# Side-chain changes in a minibinder against a PilZ domain-containing protein

The target was a PilZ domain-containing protein from Clostridia, and the sequence used may represent one domain of it. The binding site spanned a set of strands bearing both hydrophobic and polar side chains, the loops beside them and a charged helix.

Target sequence: MFFNSKKTKAKKENEARLKRINNFEVRYVTTRDPNQYGESIIGKGCVINILNNQFIIQSDSNVIFTHSIESLQCSELMSQNGIILSYTDDKTGEYVEVIAYYKYHRK

Starting binder, 88 residues: MSAKEEFLRELDLVLHRTRVKKGLSYDDPNFRRFKKIRERLYDLVKSGDPKYKDEIKSLFRQAYDIYPELRKGKTPKQAPDLFRRVFG

Co-folded model of the target and the binder:
Amino acid sequence: MFFNSKKTKAKKENEARLKRINNFEVRYVTTRDPNQYGESIIGKGCVINILNNQFIIQSDSNVIFTHSIESLQCSELMSQNGIILSYTDDKTGEYVEVIAYYKYHRK
Amino acid sequence: MSAKEEFLRELDLVLHRTRVKKGLSYDDPNFRRFKKIRERLYDLVKSGDPKYKDEIKSLFRQAYDIYPELRKGKTPKQAPDLFRRVFG
Repeated sequence: MFFNSKKTKAKKENEARLKRINNFEVRYVTTRDPNQYGESIIGKGCVINILNNQFIIQSDSNVIFTHSIESLQCSELMSQNGIILSYTDDKTGEYVEVIAYYKYHRK
Repeated sequence: MSAKEEFLRELDLVLHRTRVKKGLSYDDPNFRRFKKIRERLYDLVKSGDPKYKDEIKSLFRQAYDIYPELRKGKTPKQAPDLFRRVFG
């Protein structure tokens, strides 16, 4: 408990931020290839659902993005119209990062 | 996406990756200073006024002084390159 209090606090802050966007509609989800400039759209017309501690972005029946809310990192864009979501796969070490753009403007 | 929007998006991504890599909370004093630098950069870049060019460069130097690893090119795009395209 005492040795990793900074990490535990950051983890709780991320979980709280993720819970606030549960059931949000997402206009599109993008990703960035480190070998390419700009963003690539990987999903359109999506919804965010948190179910069984999984943060899920899906379009109809297609899951675009999913990861445990306990280890999912997030940061809201300064424009407040979307959120950066990332994690490192525990088995492969692969860093996964997407941006979900909300359908509705937030203030 | 305009060059200004791309620049601001890259700032958001760099700050996110830095916070994640270091395991920082939002209350961390160095992250709070870095966030204030980002907020000022956002305002100045959004303004598009070339008179702020030197202040923008100074703010980038201050950000790199807090997190020197940002200079090592771990981002998909370098913020200084986007800055040059926006302001010449």

All structures and binding outcomes described here were computed, and none was measured.

In the starting model, binder helix 1 lay across the target's strands, the following loop met the charged helix, and helix 2 rested against target M78. Each mutant was made from, and compared with, the best design up to that point, called the template.

## 1. L11V/D12I/V20A

Carrying L11V/D12I/V20A, the modelled complex appeared far less stable than the template's. Binder D12 had lain against target L77 and M78 and hydrogen-bonded to the M78 backbone, V20 had touched target Q73, and L11 had made no lasting contact. Isoleucine cannot supply that hydrogen bond, but the mutant could not be placed reliably, so the cause remained uncertain.

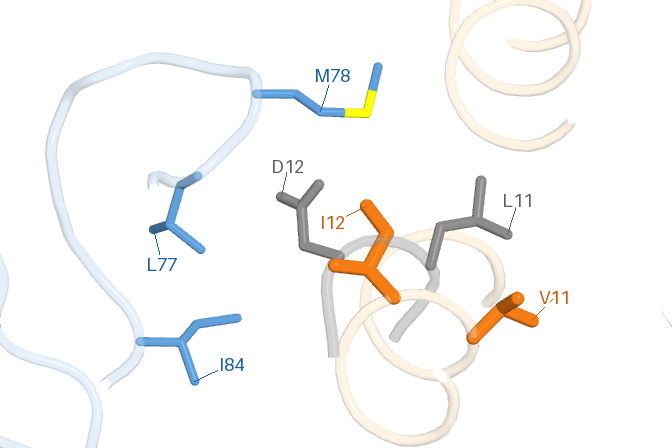
Binder D12I and L11V near target L77, M78 and I84, with old side chains in gray, new ones in orange and target residues in blue. Only one of the repeated predictions is pictured each time, with dashes for its possible hydrogen bonds; a bond that most other predictions lack is treated as absent in the text.

## 2. Y42H

With Y42H applied to the binder, binding was predicted to stay flat. Both rings rested against target M78 from helix 2, suggesting that the smaller histidine still covered the methionine adequately. The template kept its tyrosine.

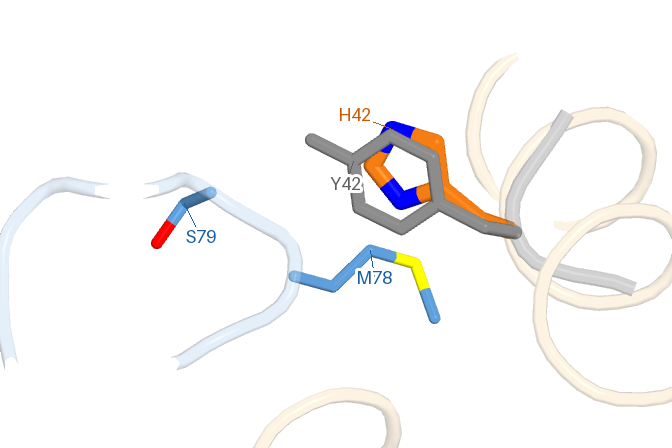
Binder Y42H beside target M78 and S79.

## 3. E10D

The computation for E10D gave essentially unaltered binding. Aspartate preserved the salt bridge from helix 1 to target R32, perhaps because the flexible arginine could accommodate a shorter partner. The change was not kept.

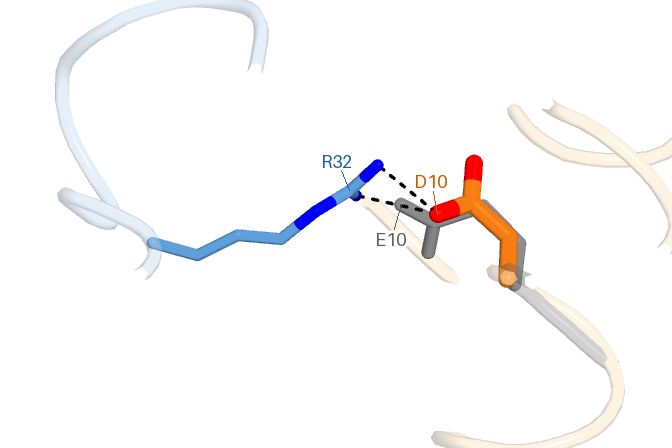
Binder E10D with target R32.

## 4. R17P/V20M/S25H

For R17P/V20M/S25H, predicted binding moved sharply downward. In the template, binder R17 formed a salt bridge with target E97, while V20 and S25 touched target Q73 and K9, respectively. The mutant had no dependable bound arrangement. Proline removes the charge and tends to disrupt helices, making it a plausible cause, though it was not tested alone.

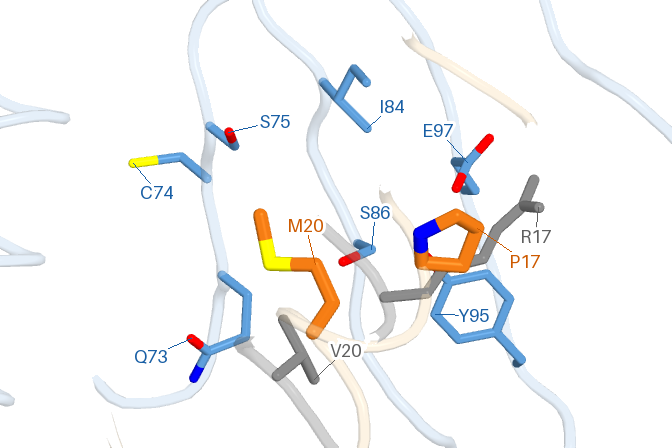
Binder V20M and R17P near target Q73, Y95 and E97.

## 5. E10H

Modelled binding strength for E10H seemed level with the template, which was retained. Histidine gave up the salt bridge to target R32 and found no regular partner, while binder Q78 and D81 picked up contacts with target Y37. Either the bridge contributed little or those gains offset its loss.

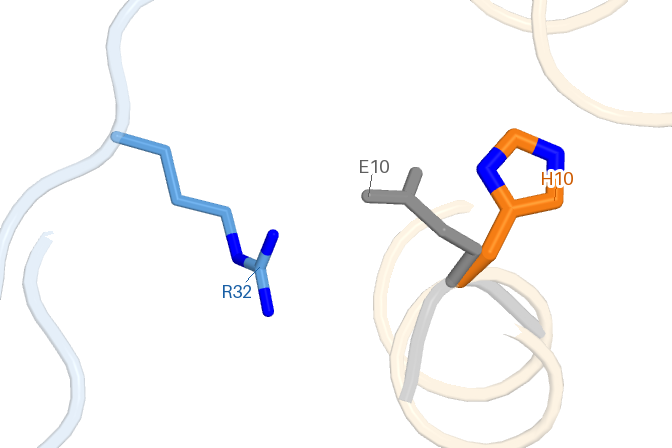
Binder E10H with target R32.

## 6. Y26E

Introduced into the binder's loop, Y26E was predicted to be neutral. Tyrosine had leaned on target E13 and R17 and hydrogen-bonded to R17 and the C74 backbone. Glutamate kept the backbone hydrogen bond to target E13, lost the C74 bond and formed a salt bridge with target R17. Repulsion from E13 may have helped cancel that attraction, and the change was not adopted.

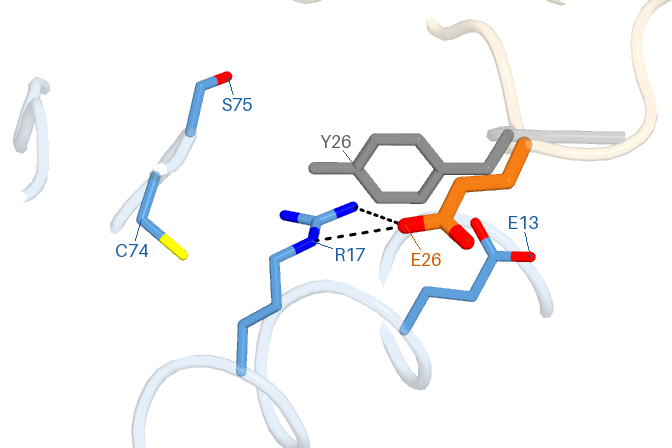
Binder Y26E among target E13, R17, C74 and S75.

## 7. E5Q/Y26D/R38M

With E5Q/Y26D/R38M, the computed complex appeared far more stable, and this mutant became the template. Binder D26 traded tyrosine's side-chain hydrogen bonds for a salt bridge with target R17, still close to the like-charged E13. M38 only grazed target M78, where arginine had made firmer contact, and position 5 stayed out of the interface. Elsewhere, binder L15 reached target M78 and S25 hydrogen-bonded to target E13, although L13 left target I99 and R19 approached the positive target R17.

No single change could be credited. Y26E had made the same contacts as D26 without benefit, so the salt bridge alone did not explain the gain.

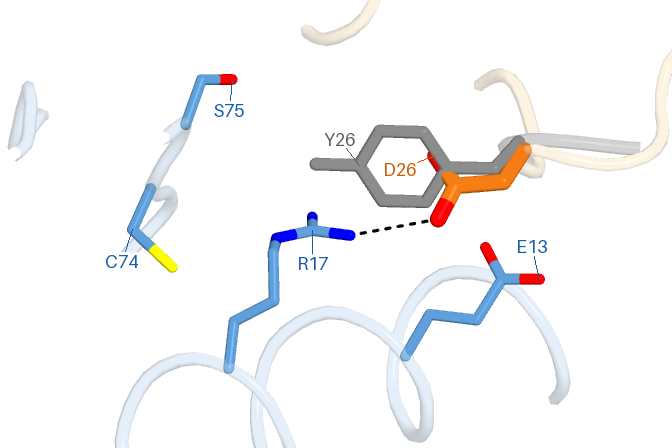
Binder Y26D among target E13, R17, C74 and S75.

## 8. D12Y/Y42F/P76I

When D12Y/Y42F/P76I was applied, binding was expected to go down. Binder Y12 lay against target L77 and M78 and hydrogen-bonded to S79, but lacked aspartate's bond to the M78 backbone. F42 still met target M78, whereas I76 lost proline's contact with target N35. Binder E6 also let go of target R32, Y37 and G38, so the changes may have shifted helix 1. The mutant was discarded.

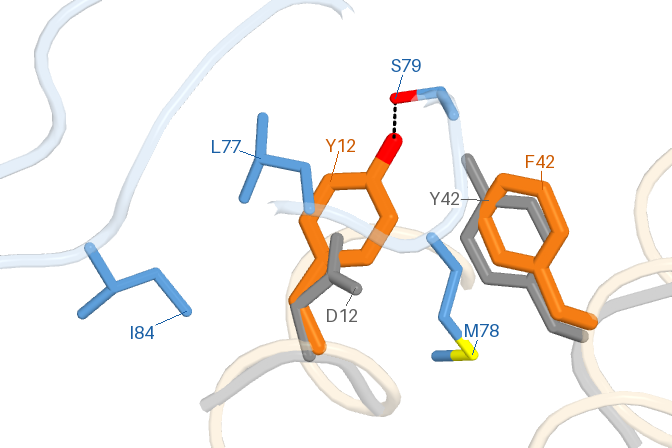
Binder D12Y and Y42F near target L77, M78, S79 and I84.

## 9. T75V

Binding computed for T75V was about the same, and the template stood. Neither residue at this helix 5 position engaged the target consistently, so exchanging a hydroxyl for a methyl group probably mattered little to the interface.

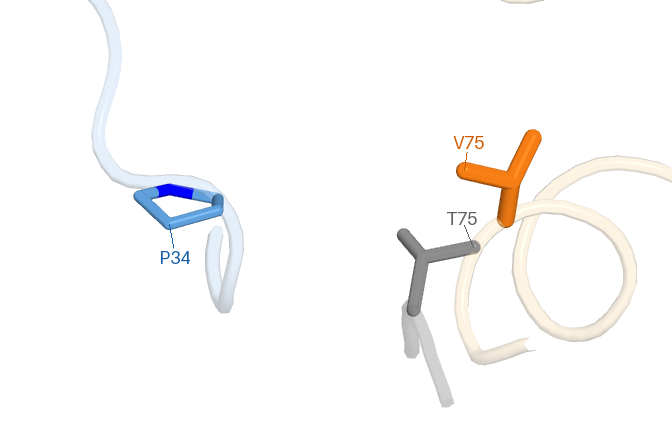
Binder T75V with target P34.

## 10. F83I

F83I moved predicted binding in neither direction and was not kept. Neither hydrophobic side chain made a persistent target contact. Nearby binder D81 lost its hydrogen bond to target Y37, apparently at little cost.

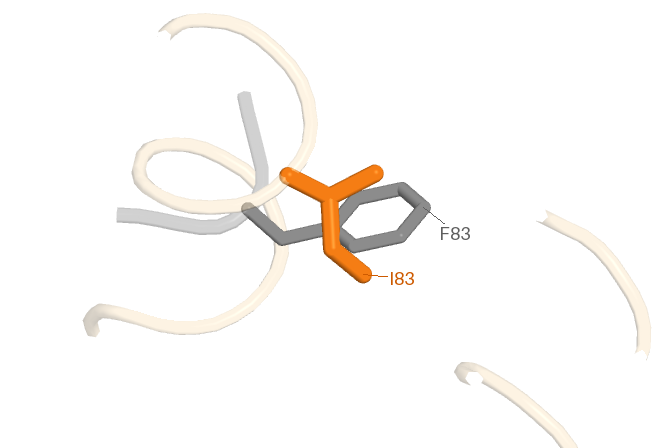
Binder F83I, with no target residue near enough to be drawn.

## 11. H16Y/D26R/D27I

Predicted affinity for H16Y/D26R/D27I seemed on a par with the template. Binder Y16 occupied histidine's patch on target Q73, C74, S75 and I84 and still hydrogen-bonded to S86, though no longer to S75. R26 replaced the salt bridge to target R17 with a like-charge approach, but hydrogen-bonded to target N14, S75 and the C74 backbone. I27 lost the salt bridge to target K9. Gains and losses may have balanced, and the template was unchanged.

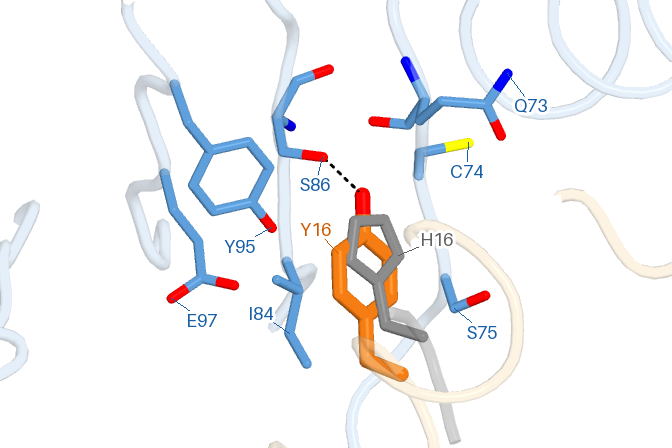
Binder H16Y near target Q73, C74, S75, I84 and S86.

## 12. E10F

Introduced alone, E10F was a predicted improvement for binding and was carried into the template. The salt bridge to target R32 disappeared and phenylalanine made no sustained target contact, while binder D81 settled against target Y37.

These contacts did not readily explain the result. E10H had removed the same bridge from the earlier template without benefit, so losing the charge seemed insufficient. The more hydrophobic ring may have altered the binder's own packing.

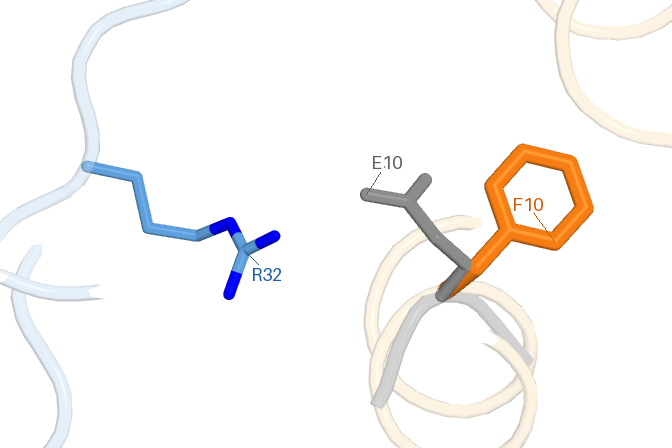
Binder E10F with target R32.

## 13. V20I

Carrying V20I, the modelled complex appeared as stable as the template's. Isoleucine kept valine's contact with target Q73 and also reached target Y95. The extra methyl group seemed to fit without adding much, and valine stayed.

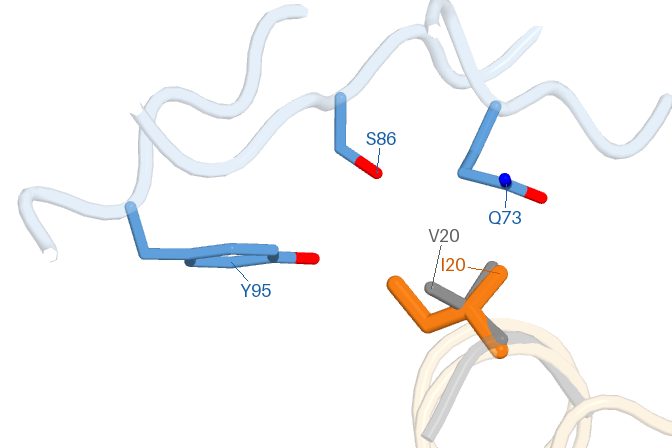
Binder V20I beside target Q73, S86 and Y95.

## 14. E6Y/R9F/L13Y

Applying E6Y/R9F/L13Y was predicted to lower binding. Binder E6 had formed a salt bridge with target R32, and R9 had formed one with target E39 while hydrogen-bonding to Y101 and lying along L77 and I99. Y6 instead met target Q36 and Y37, F9 touched target R32, E39 and Y101, and Y13 extended leucine's contacts to target E97 and I99. Binder helix 5 also lost contacts with target P34 and Y37. The aromatic rings apparently could not make up for the lost charge pairs and hydrogen bonds, and the mutant was dropped.

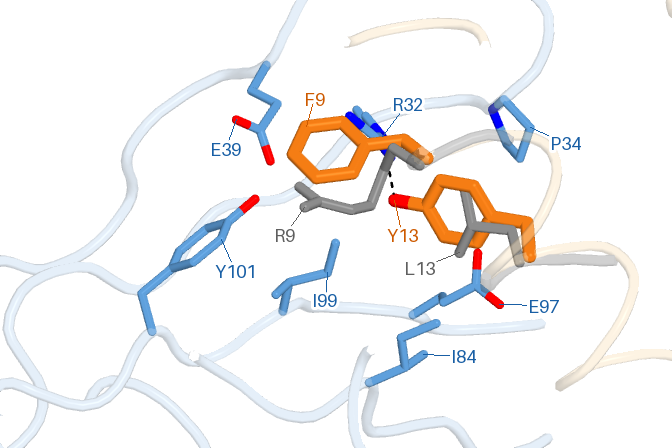
Binder R9F and L13Y near target R32, E39, I84, E97, I99 and Y101.

## 15. M1N/M38F/P50K

The calculation for M1N/M38F/P50K returned much the same binding, so the template remained. Binder N1 lost methionine's contact with target E39, F38 skimmed target M78 as M38 had, and position 50 stayed clear of the target. All three positions seemed peripheral in this template.

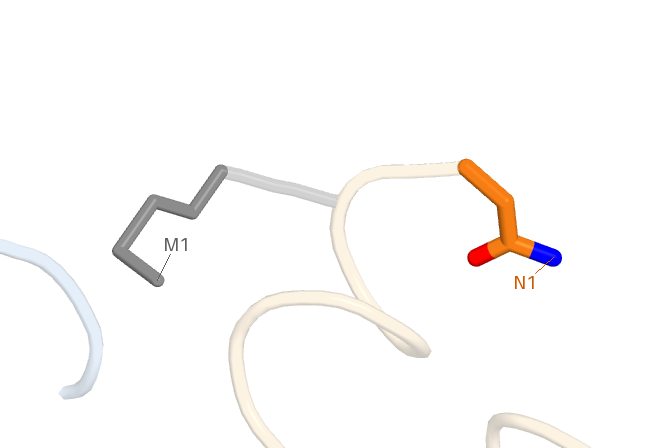
Binder M1N, with the old binder overlaid on the new pose and no target residue close enough to be drawn.

## 16. L13V/H16D/D81E

With L13V/H16D/D81E, the predicted direction of binding was downward. Binder V13 scarcely reached target R32 and I84, which leucine had covered. D16 kept contact with target S75 and I84, but lost Q73, C74 and S86 and brought a negative charge near target E97. E81 lost aspartate's hydrogen bond to target Y37. Poorer coverage of the strands and charge repulsion could both have contributed, and none of the changes was kept.

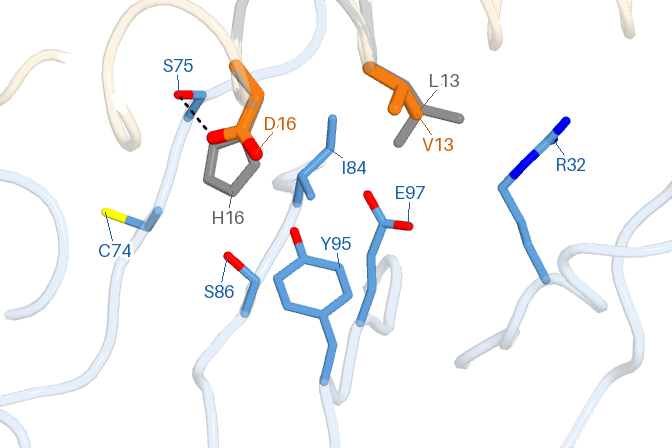
Binder H16D and L13V near target R32, S75, I84, S86 and E97.

## 17. E6D/L11I/M38L

Computed binding strength for E6D/L11I/M38L seemed to match the template, which stayed in place. The shorter binder D6 lost the links to target R32 and G38 and only brushed Y37. Positions 11 and 38 remained at the fringe of target M78, and binder L15 lost its contact there. The E6 salt bridge therefore appeared dispensable in this combination.

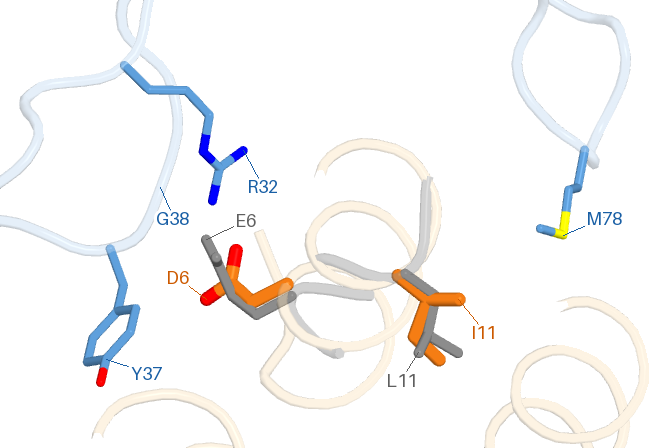
Binder E6D and L11I with target R32, Y37, G38 and M78.

## 18. D12W/L82E/R85F

In this binder, D12W/L82E/R85F was a large predicted setback and was rejected. W12 rested on target L77 and M78 without aspartate's hydrogen bond to the M78 backbone. Binder positions 82 and 85 both lost contact with target Y37, and the hydrogen bonds from K74 to target P34 and from D81 to target Y37 vanished. Weakening the hold of helices 1 and 5 together may account for the size of the drop.

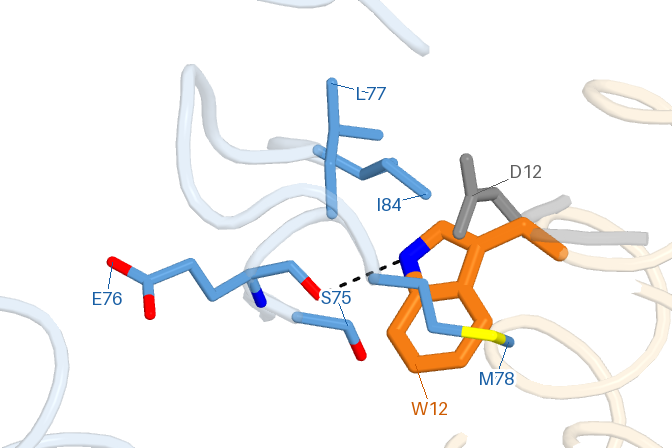
Binder D12W near target S75, E76, L77, M78 and I84.

## The resulting design

The best design overall was mutant 12, which carried E5Q/E10F/Y26D/R38M. It was predicted to bind far better than the starting binder, and its interface was modelled with confidence.

Final sequence: MSAKQEFLRFLDLVLHRTRVKKGLSDDDPNFRRFKKIMERLYDLVKSGDPKYKDEIKSLFRQAYDIYPELRKGKTPKQAPDLFRRVFG

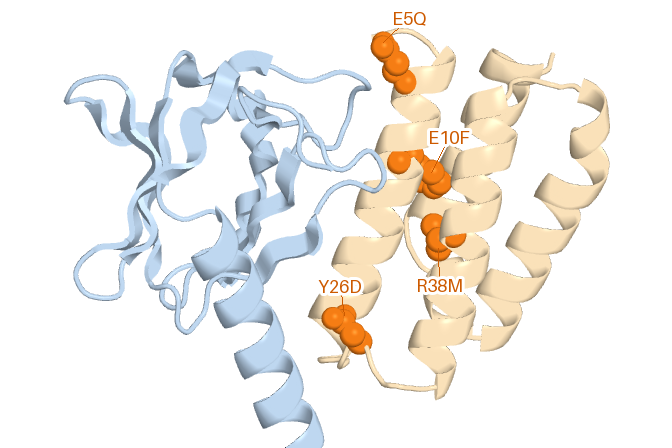
The final complex, with the target in pale blue, the binder in pale orange and side chains that differ from the start as orange spheres.

## What the predictions favored

Binder helix 1 carried most of the interface. The favored designs had an aspartate at position 12 to bond with the target M78 backbone, a leucine at 13 to cover target I84, and a hydrogen-bonding ring at 16, histidine or possibly tyrosine, over target S75 and S86. Arginines at binder positions 9 and 17 paired with target E39 and E97. These preferences were inferred from combined changes, so their individual weights remained unresolved.

Around that core, the models accepted tyrosine or histidine at binder position 42 against target M78, and the best design held target Y37 with D81, L82 and R85. An acidic residue at position 26 paired with target R17, although a gain appeared only when D26 came with Q5 and M38. Phenylalanine was favored at position 10 despite having no steady partner on the target.

The predictions argued against combinations that put proline into helix 1, replaced D12 with a hydrophobic or aromatic side chain, made positions 6, 9 and 13 all aromatic, shortened 13 while making 16 acidic, or stripped helix 5 of its contacts with target Y37.